A minibinder against a DUF4625 domain-containing protein

The target was a DUF4625 domain-containing protein from Flavobacteriaceae, and the sequence used may represent one domain of it.

Target sequence: MKKFVYLLSLVLVTFTSCSLDEASRPPQIVFVPIESVVVPEEFVFGETHEISMTYTKPSSCYVFNRIFFEPEGQERTVAVINSVYDNADCTAEPEETIVSFDFTVLSEEPYIFKFYQGLDDTGADSYHIIEIPVVTED

Starting binder, 63 residues: GPYVLVVKFKEEVDTDSIEKLLKIAREIKKEGLKKYDASLIDVVFVKLKTKKGKKLILIFPLK

Modelled complex:
Amino acid sequence: MKKFVYLLSLVLVTFTSCSLDEASRPPQIVFVPIESVVVPEEFVFGETHEISMTYTKPSSCYVFNRIFFEPEGQERTVAVINSVYDNADCTAEPEETIVSFDFTVLSEEPYIFKFYQGLDDTGADSYHIIEIPVVTED
Amino acid sequence: GPYVLVVKFKEEVDTDSIEKLLKIAREIKKEGLKKYDASLIDVVFVKLKTKKGKKLILIFPLK
Repeated sequence: MKKFVYLLSLVLVTFTSCSLDEASRPPQIVFVPIESVVVPEEFVFGETHEISMTYTKPSSCYVFNRIFFEPEGQERTVAVINSVYDNADCTAEPEETIVSFDFTVLSEEPYIFKFYQGLDDTGADSYHIIEIPVVTED
Repeated sequence: GPYVLVVKFKEEVDTDSIEKLLKIAREIKKEGLKKYDASLIDVVFVKLKTKKGKKLILIFPLK
């Protein structure tokens, strides 16, 4: 009689492709209103200045994505972009968040900075607007 | 609102203390809400100077 080889039937819990296929949604990309801004009272021509902003993440689903920065003539439009994830584990605790960027001054004309604040009562975009003069150090 | 509140902050501040600048903003906001109708004030501007002589403007809504 030939030796029997025992075939071990192991029922493995499959770590299945179902988990891999499930519900990875891309995040929504949103502008988040800027609350506070810190700027220099004046720019110095040829120098780089730090500009700081705060915004509030309404929940832990909000993740900083980037600063929107659009030059047009002497105007600089600035906004904060977040990625918003569809995640049931997010907490609804608001989080004050600080972001900053560097701005290098390459014009001697005054700049107009526009910091996005969300929509006004008419549904139009609203901004903090400030004119920042440029000085030349001798 | 059509009004802007301008505050000149007399104390010099440390430029690496963004948290201190935000505390100043919160304190001014509290005091402003006691004195002014927030529906009439669109924005607050605070002029301040660092201990190293840099002039900064802090901008925030009153409400």

The site centred on a target strand running from E35 to P40, followed by the acidic loop residues E41 and E42. It also took in S52, T54, E96 and I98 on one flank, and Q117, H128 and I130 on the other. All structures and outcomes described here were computed predictions, untested by experiment.

In the starting design, the binder's third strand paired with this stretch through backbone hydrogen bonds from K55, I57 and I59 to target E41, V39 and V37, respectively. Binder L56 and L58 lay against target V38, and F45, on the binder's second strand, met target I130. From the binder's first helix, I18 and L22 covered the area around target I98, while R26 formed a salt bridge with target E96. Each mutant was made from the best design so far and compared with it.

F60W was predicted to impair binding severely. On the binder's third strand, F60 had rested against target S36, but with tryptophan there the binder could not be placed reliably. The larger ring may have been hard to accommodate beside the paired strands. The mutation was dropped.

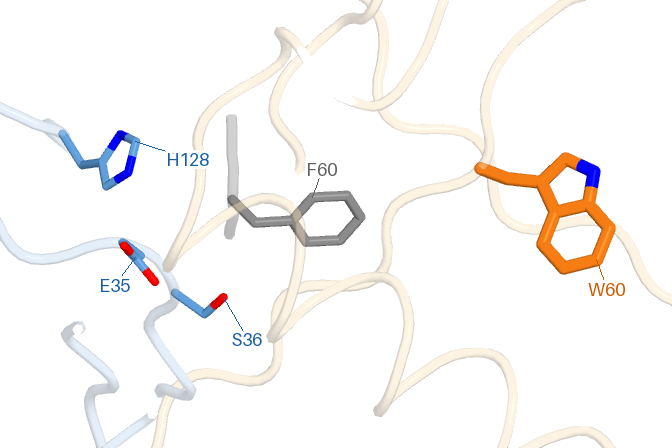
F60W laid onto the earlier pose near target E35, S36 and H128, with the old side chain in gray, the new one in orange and target residues in blue. The close-ups each come from a single predicted structure, whose polar contacts are dashed; some don't hold up in repeat predictions, and the text doesn't count them.

Under I57L, predicted binding was far worse. Binder I57 had bonded to the backbone of target V39 while its side chain touched target E41 and I130, and the mutant had no dependable bound arrangement. Leucine lacks the beta branching that suits isoleucine to a strand, which may have mattered in this particular sequence. The starting design was kept.

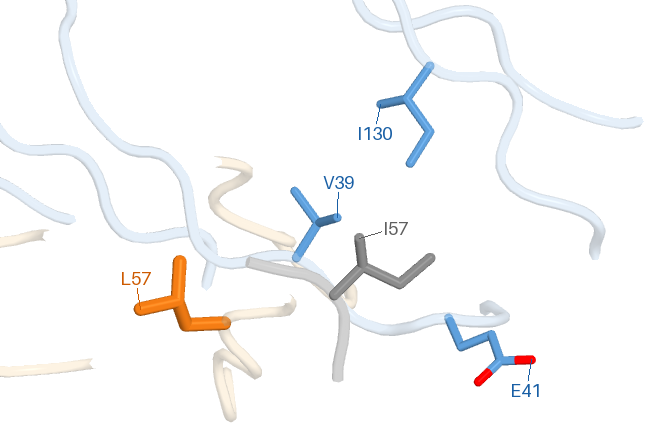
I57L laid onto the earlier pose, with target V39, E41 and I130.

The expected affinity of E19K+L58F was badly compromised. Position 19, in the binder's first helix, only grazed the target with either side chain. On the third strand, F58 kept leucine's contact with target V38 and extended to S36. Binder R26 gained interactions with target E35, T56 and E96, but binder L22 lost target I98. The ring may have disturbed the seating of the helix, although neither mutation was tested alone. Both were discarded.

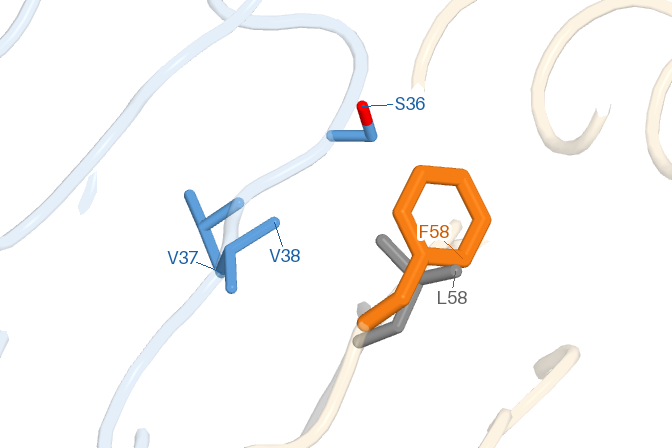
L58F with target S36, V37 and V38.

Mutant L22Q showed diminished binding in the prediction and was set aside. In the binder's helix, L22 had lain against target T54 and I98. Glutamine still touched I98 and made a hydrogen bond to T54, but that bond probably did not repay the cost of taking a polar amide out of water.

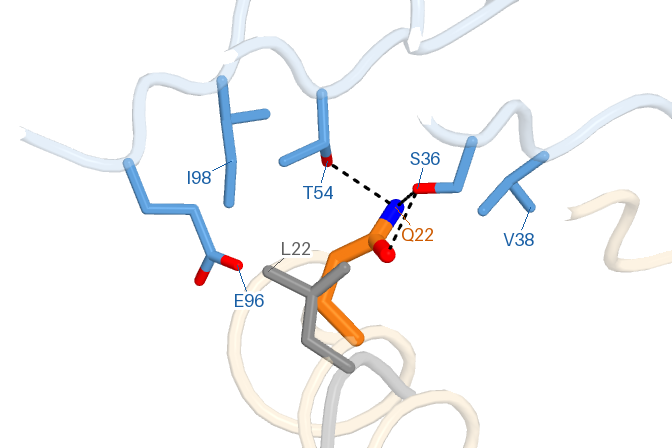
L22Q with target S36, V38, T54, E96 and I98.

E19D+V43A+K47F greatly impaired modelled binding. Binder positions 19 and 43 remained in marginal contact with target I98 and H128, respectively. On the second strand, F47 leaned on target E41, which lysine had only brushed. Binder P61 gained target H128, and binder L22 lost target T54. Removing a positive charge beside an acidic loop was a plausible cost, but it could not be separated from the other changes. The combination was rejected.

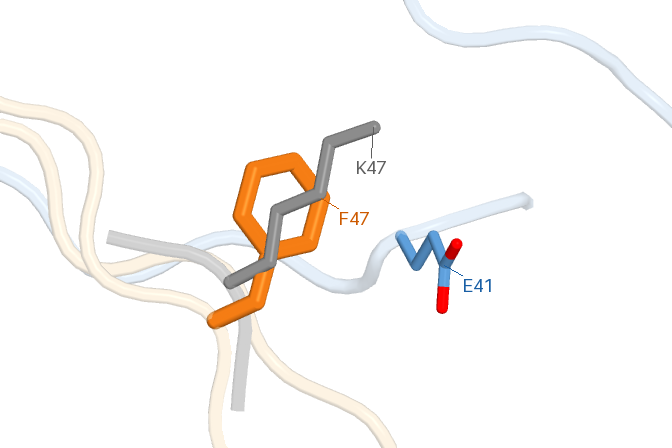
K47F beside target E41.

Under E19K+G32A, predicted binding was essentially unaffected. Binder K19 settled against target I98, where glutamate had scarcely reached, and position 32 in the same helix made no lasting target contact before or after. Binder K55 gained a salt bridge to target E42. The added contacts brought no clear advantage, so the starting design stayed.

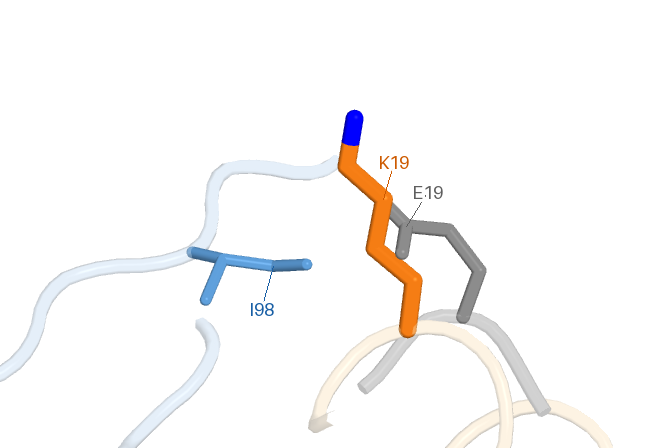
E19K beside target I98.

The computed affinity of K55I was severely compromised. On the binder's third strand, K55 had lain along target E41 and bonded to its backbone. With isoleucine, no trustworthy placement of the binder emerged. A branched hydrocarbon offers nothing to nearby carboxylates, so the lost charge was a likely cause. The mutation was not kept.

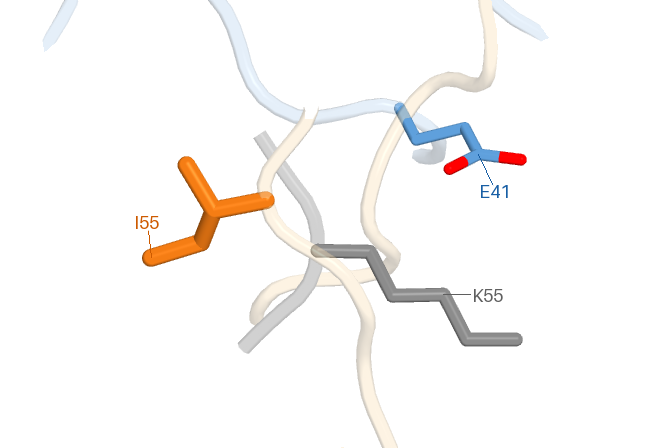
K55I laid onto the earlier pose beside target E41.

Mutant L5P+I18L+L58F had greatly diminished predicted binding and was discarded. Binder I18 had touched target V38, S52 and I98, whereas L18 met T54, E96, T97 and I98, suggesting a displaced helix. Binder F58 again spanned target S36 and V38. Position 5 had no steady contact with the target, but proline removes a backbone hydrogen bond donor and could have weakened the binder's first strand. Any of these mutations might have contributed.

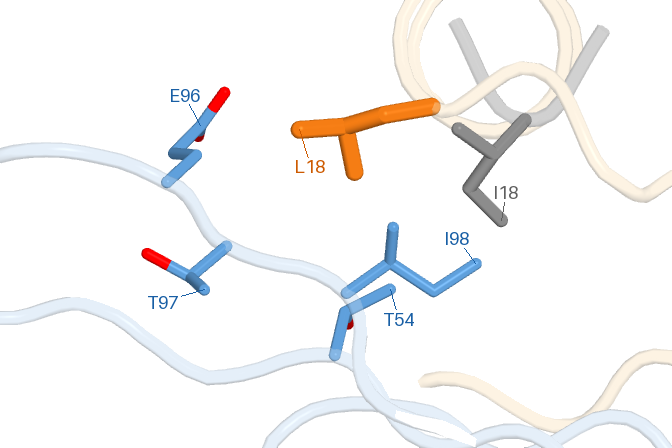
I18L with target T54, E96, T97 and I98, the old binder laid onto the new pose.

V43A+K55R was predicted to improve binding. Binder R55 retained the backbone bond and side-chain contact with target E41 and added salt bridges to both E41 and E42. Arginine's long reach and broad guanidinium group suit neighbouring carboxylates. On the second strand, A43 only skimmed target H128, as valine had, while binder P61 gained contact with that histidine. The salt bridges offered the readiest explanation, although arginine was not tested alone. This mutant became the best design so far.

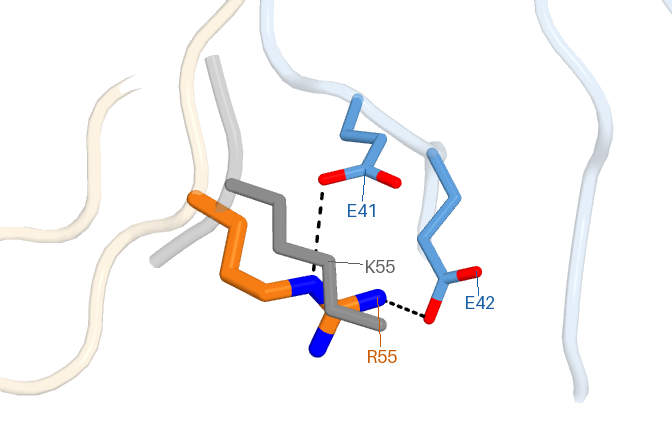
K55R with target E41 and E42.

Under I59F+F60T, modelled binding was worse. Binder I59 had bonded to the backbone of target V37 and nestled among V37, H128 and I130. F59 instead touched target S36, while position 60 moved from S36 to target H128. The backbone bond to target E41 passed from binder R55 to K54, and R55 lost its salt bridge to that glutamate. The third strand thus appeared to have slipped in register, and neither mutation was retained.

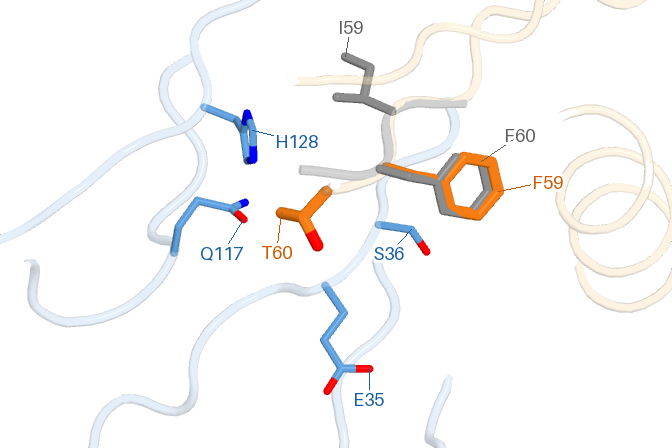
I59F+F60T with target E35, S36, Q117 and H128, the old binder laid onto the new pose.

The expected affinity of R55K+L56Y+I59E was much lower, and the mutant was dropped. Binder K55 kept the backbone bond but lacked arginine's salt bridges to target E41 and E42. Y56 touched target V38 as leucine had. E59 preserved isoleucine's contacts and added a hydrogen bond to target H128, yet put a charge against nonpolar target V37 and I130, probably at a cost. Binder F45 also lost target H128 and I130, and binder K47 lost a salt bridge it had been making with target E41.

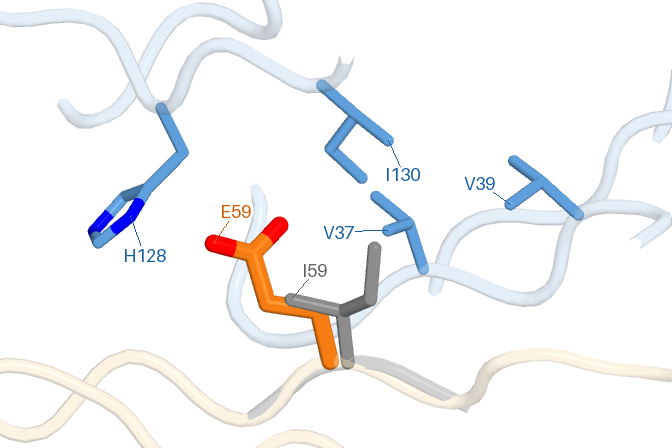
I59E with target V37, V39, H128 and I130.

Mutant R55M+I57Y+P61R showed sharply diminished binding in the prediction. Binder R55 had engaged the acidic loop, I57 had paired with target V39, and P61 had rested on target Q117 and H128. The binder now adopted a different pose, in which none of the replacements held a steady contact. With the middle and both ends of its pairing strand altered, no single cause could be assigned. The mutant was rejected.

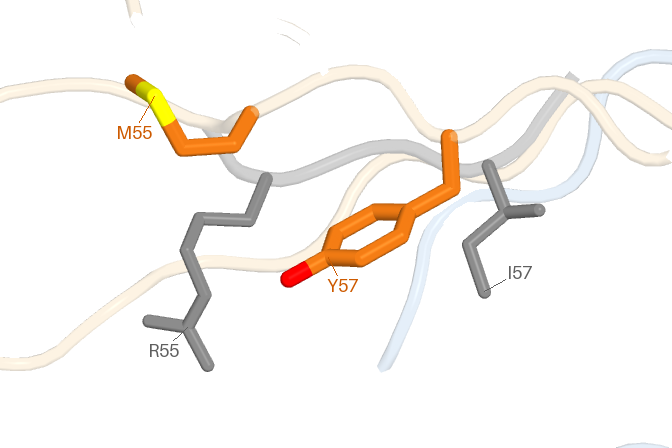
R55M and I57Y, the old binder laid onto the new pose, with no target residue close enough to be drawn.

G32A improved predicted binding. Neither glycine nor alanine at this position in the binder's first helix made a persistent target contact, so the interface did not explain the gain. Alanine favors helices more than glycine does and may have steadied the fold, although it had brought no net benefit alongside E19K in the starting design. G32A joined V43A and K55R in the best design so far.

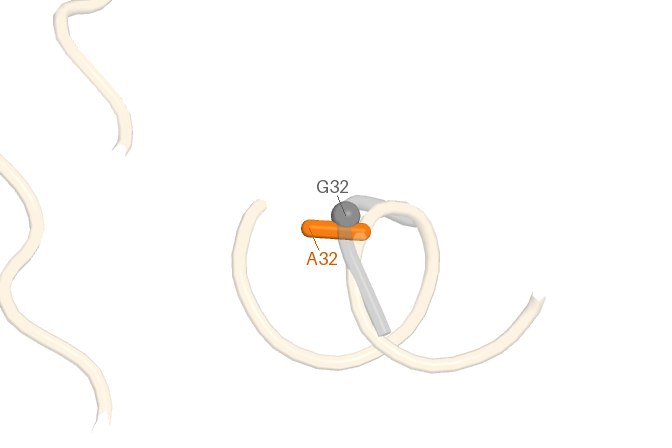
G32A, with no target residue close enough to be drawn.

Under F45H+K47Y+I57L, computed binding was worse. Binder F45 had covered target H128 and I130, whereas H45 found no steady partner. Y47 touched target E41 but could not reproduce lysine's salt bridge. L57 kept the backbone bond to target V39 and shifted its side-chain contact from E41 to V39. Binder L22 and L56 also lost target V38, and binder P61 lost target Q117. The losses on the second strand may have loosened the wider interface, and the combination was not kept.

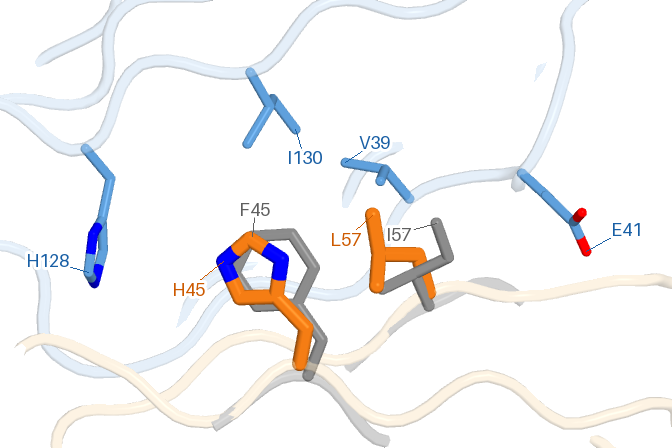
I57L and F45H with target V39, E41, H128 and I130.

The predicted affinity of I57L+L58F was compromised. Binder L57 again turned from target E41 toward V39, and binder K47 came to lie against E41. F58 kept the contact with target V38, but neighbouring binder L56 lost it. Every mutant containing L58F had fared worse, suggesting that the ring fitted poorly here, though it always came with other mutations. The best design so far was unchanged.

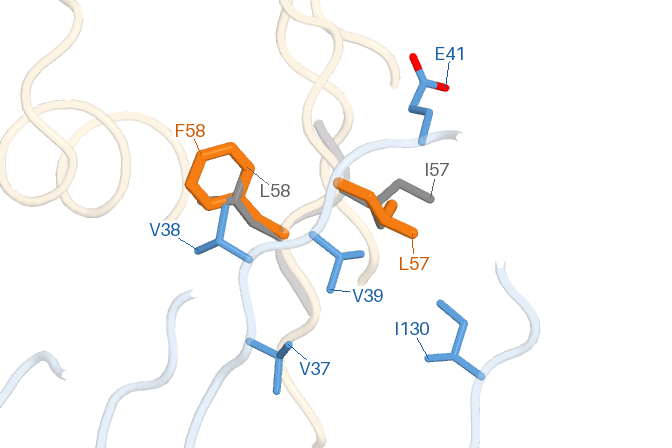
I57L+L58F with target V37, V38, V39, E41 and I130.

Mutant I57L roughly preserved modelled binding and was not adopted. Its backbone bond to target V39 persisted, its side chain exchanged target E41 for V39, and binder K47 again rested on E41. This pointed to L58F as the liability in the preceding mutant. It also showed the importance of context, since a mutation very damaging to the starting design was tolerated once G32A, V43A and K55R were present.

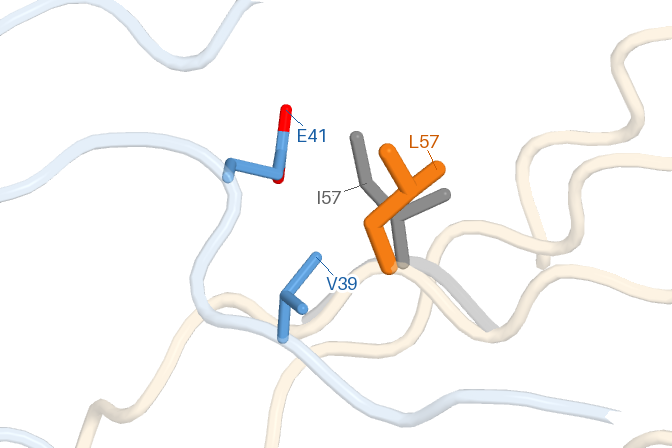
I57L with target V39 and E41.

E19R+R55I+I57M was predicted to impair binding. Binder R19 lay against target I98, as E19 did by this stage. M57 kept the backbone bond to target V39 and touched both V39 and E41. I55 still paired with the backbone of target E41 but gave up the salt bridges to E41 and E42. That loss seemed the likeliest cause, in keeping with the earlier K55I result. The mutant was discarded.

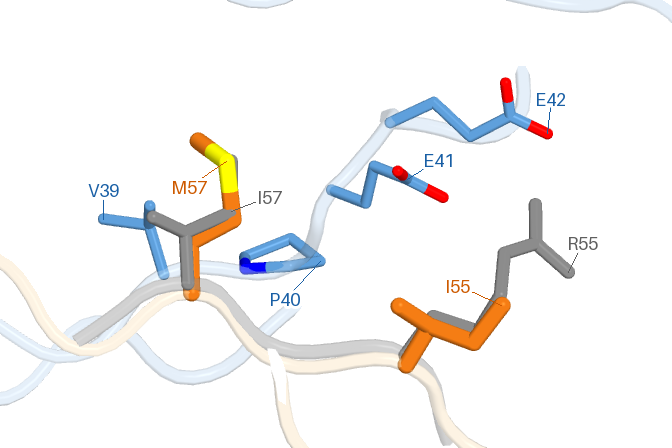
I57M and R55I with target V39, P40, E41 and E42.

Under F9Y+F45H+I57L, predicted binding was better. Binder H45 replaced phenylalanine's contacts with target H128 and I130 by a hydrogen bond to H128. L57 lay against target V39 with its backbone bond intact, and binder K47 rested on target E41 while keeping its salt bridge. Binder L22 lost target T54, and binder L56 lost target V38. Position 9, in a binder loop, made no steady target contact with either ring. F45H and I57L had fared worse together with K47Y, so retaining lysine, adding Y9 or both may have let the histidine find its partner. All three mutations were carried forward.

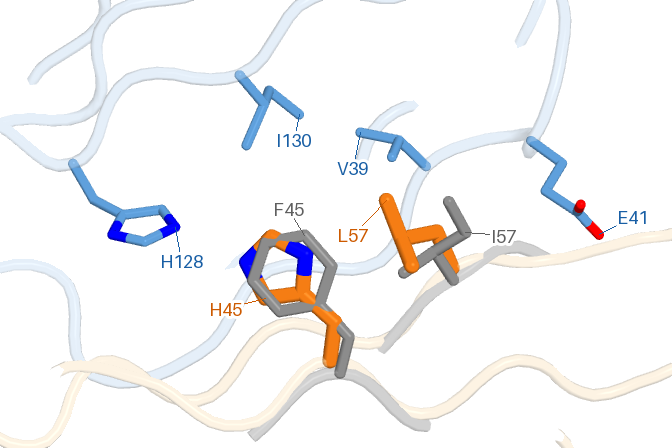
I57L and F45H with target V39, E41, H128 and I130.

The best design overall was F9Y+G32A+V43A+F45H+K55R+I57L. It was predicted to bind far better than the starting design, and its interface was modelled with confidence.

Final sequence: GPYVLVVKYKEEVDTDSIEKLLKIAREIKKEALKKYDASLIDAVHVKLKTKKGKRLLLIFPLK

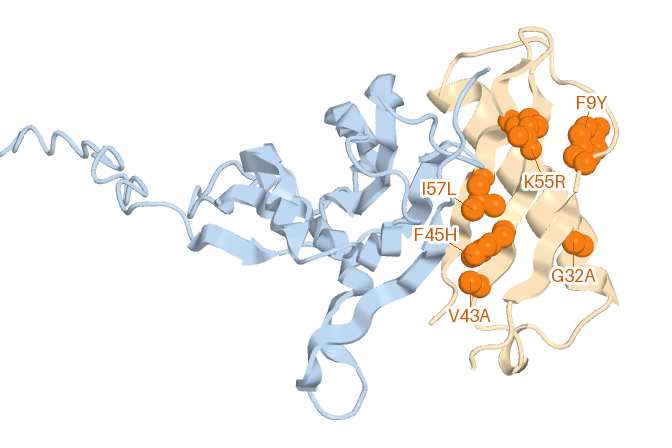
The whole final complex, with the target in pale blue, the binder in pale orange and the side chains that differ from the start as orange spheres.

Overall, the predictions favored a binder strand held in register by backbone bonds from positions 55, 57 and 59 to target E41, V39 and V37. They favored positive charge facing target E41 and E42, best supplied by binder R55 with K47 nearby. Aliphatic side chains suited the middle of the strand, with isoleucine or, depending on context, leucine at 57, leucine at 58 and isoleucine at 59, followed by F60 against target S36 and P61 against target Q117 and H128. The preferred helix presented nonpolar I18 and L22 to target V38 and I98, paired R26 with target E96, and carried alanine at 32. Binder position 45 could meet target H128 with phenylalanine or, in suitable company, histidine. The predictions argued against tryptophan at binder position 60, glutamine at 22 and uncharged residues at 55 and, on the weaker evidence of combined mutations, against aromatic rings at 47 or 57 through 59 and an acidic side chain at 59.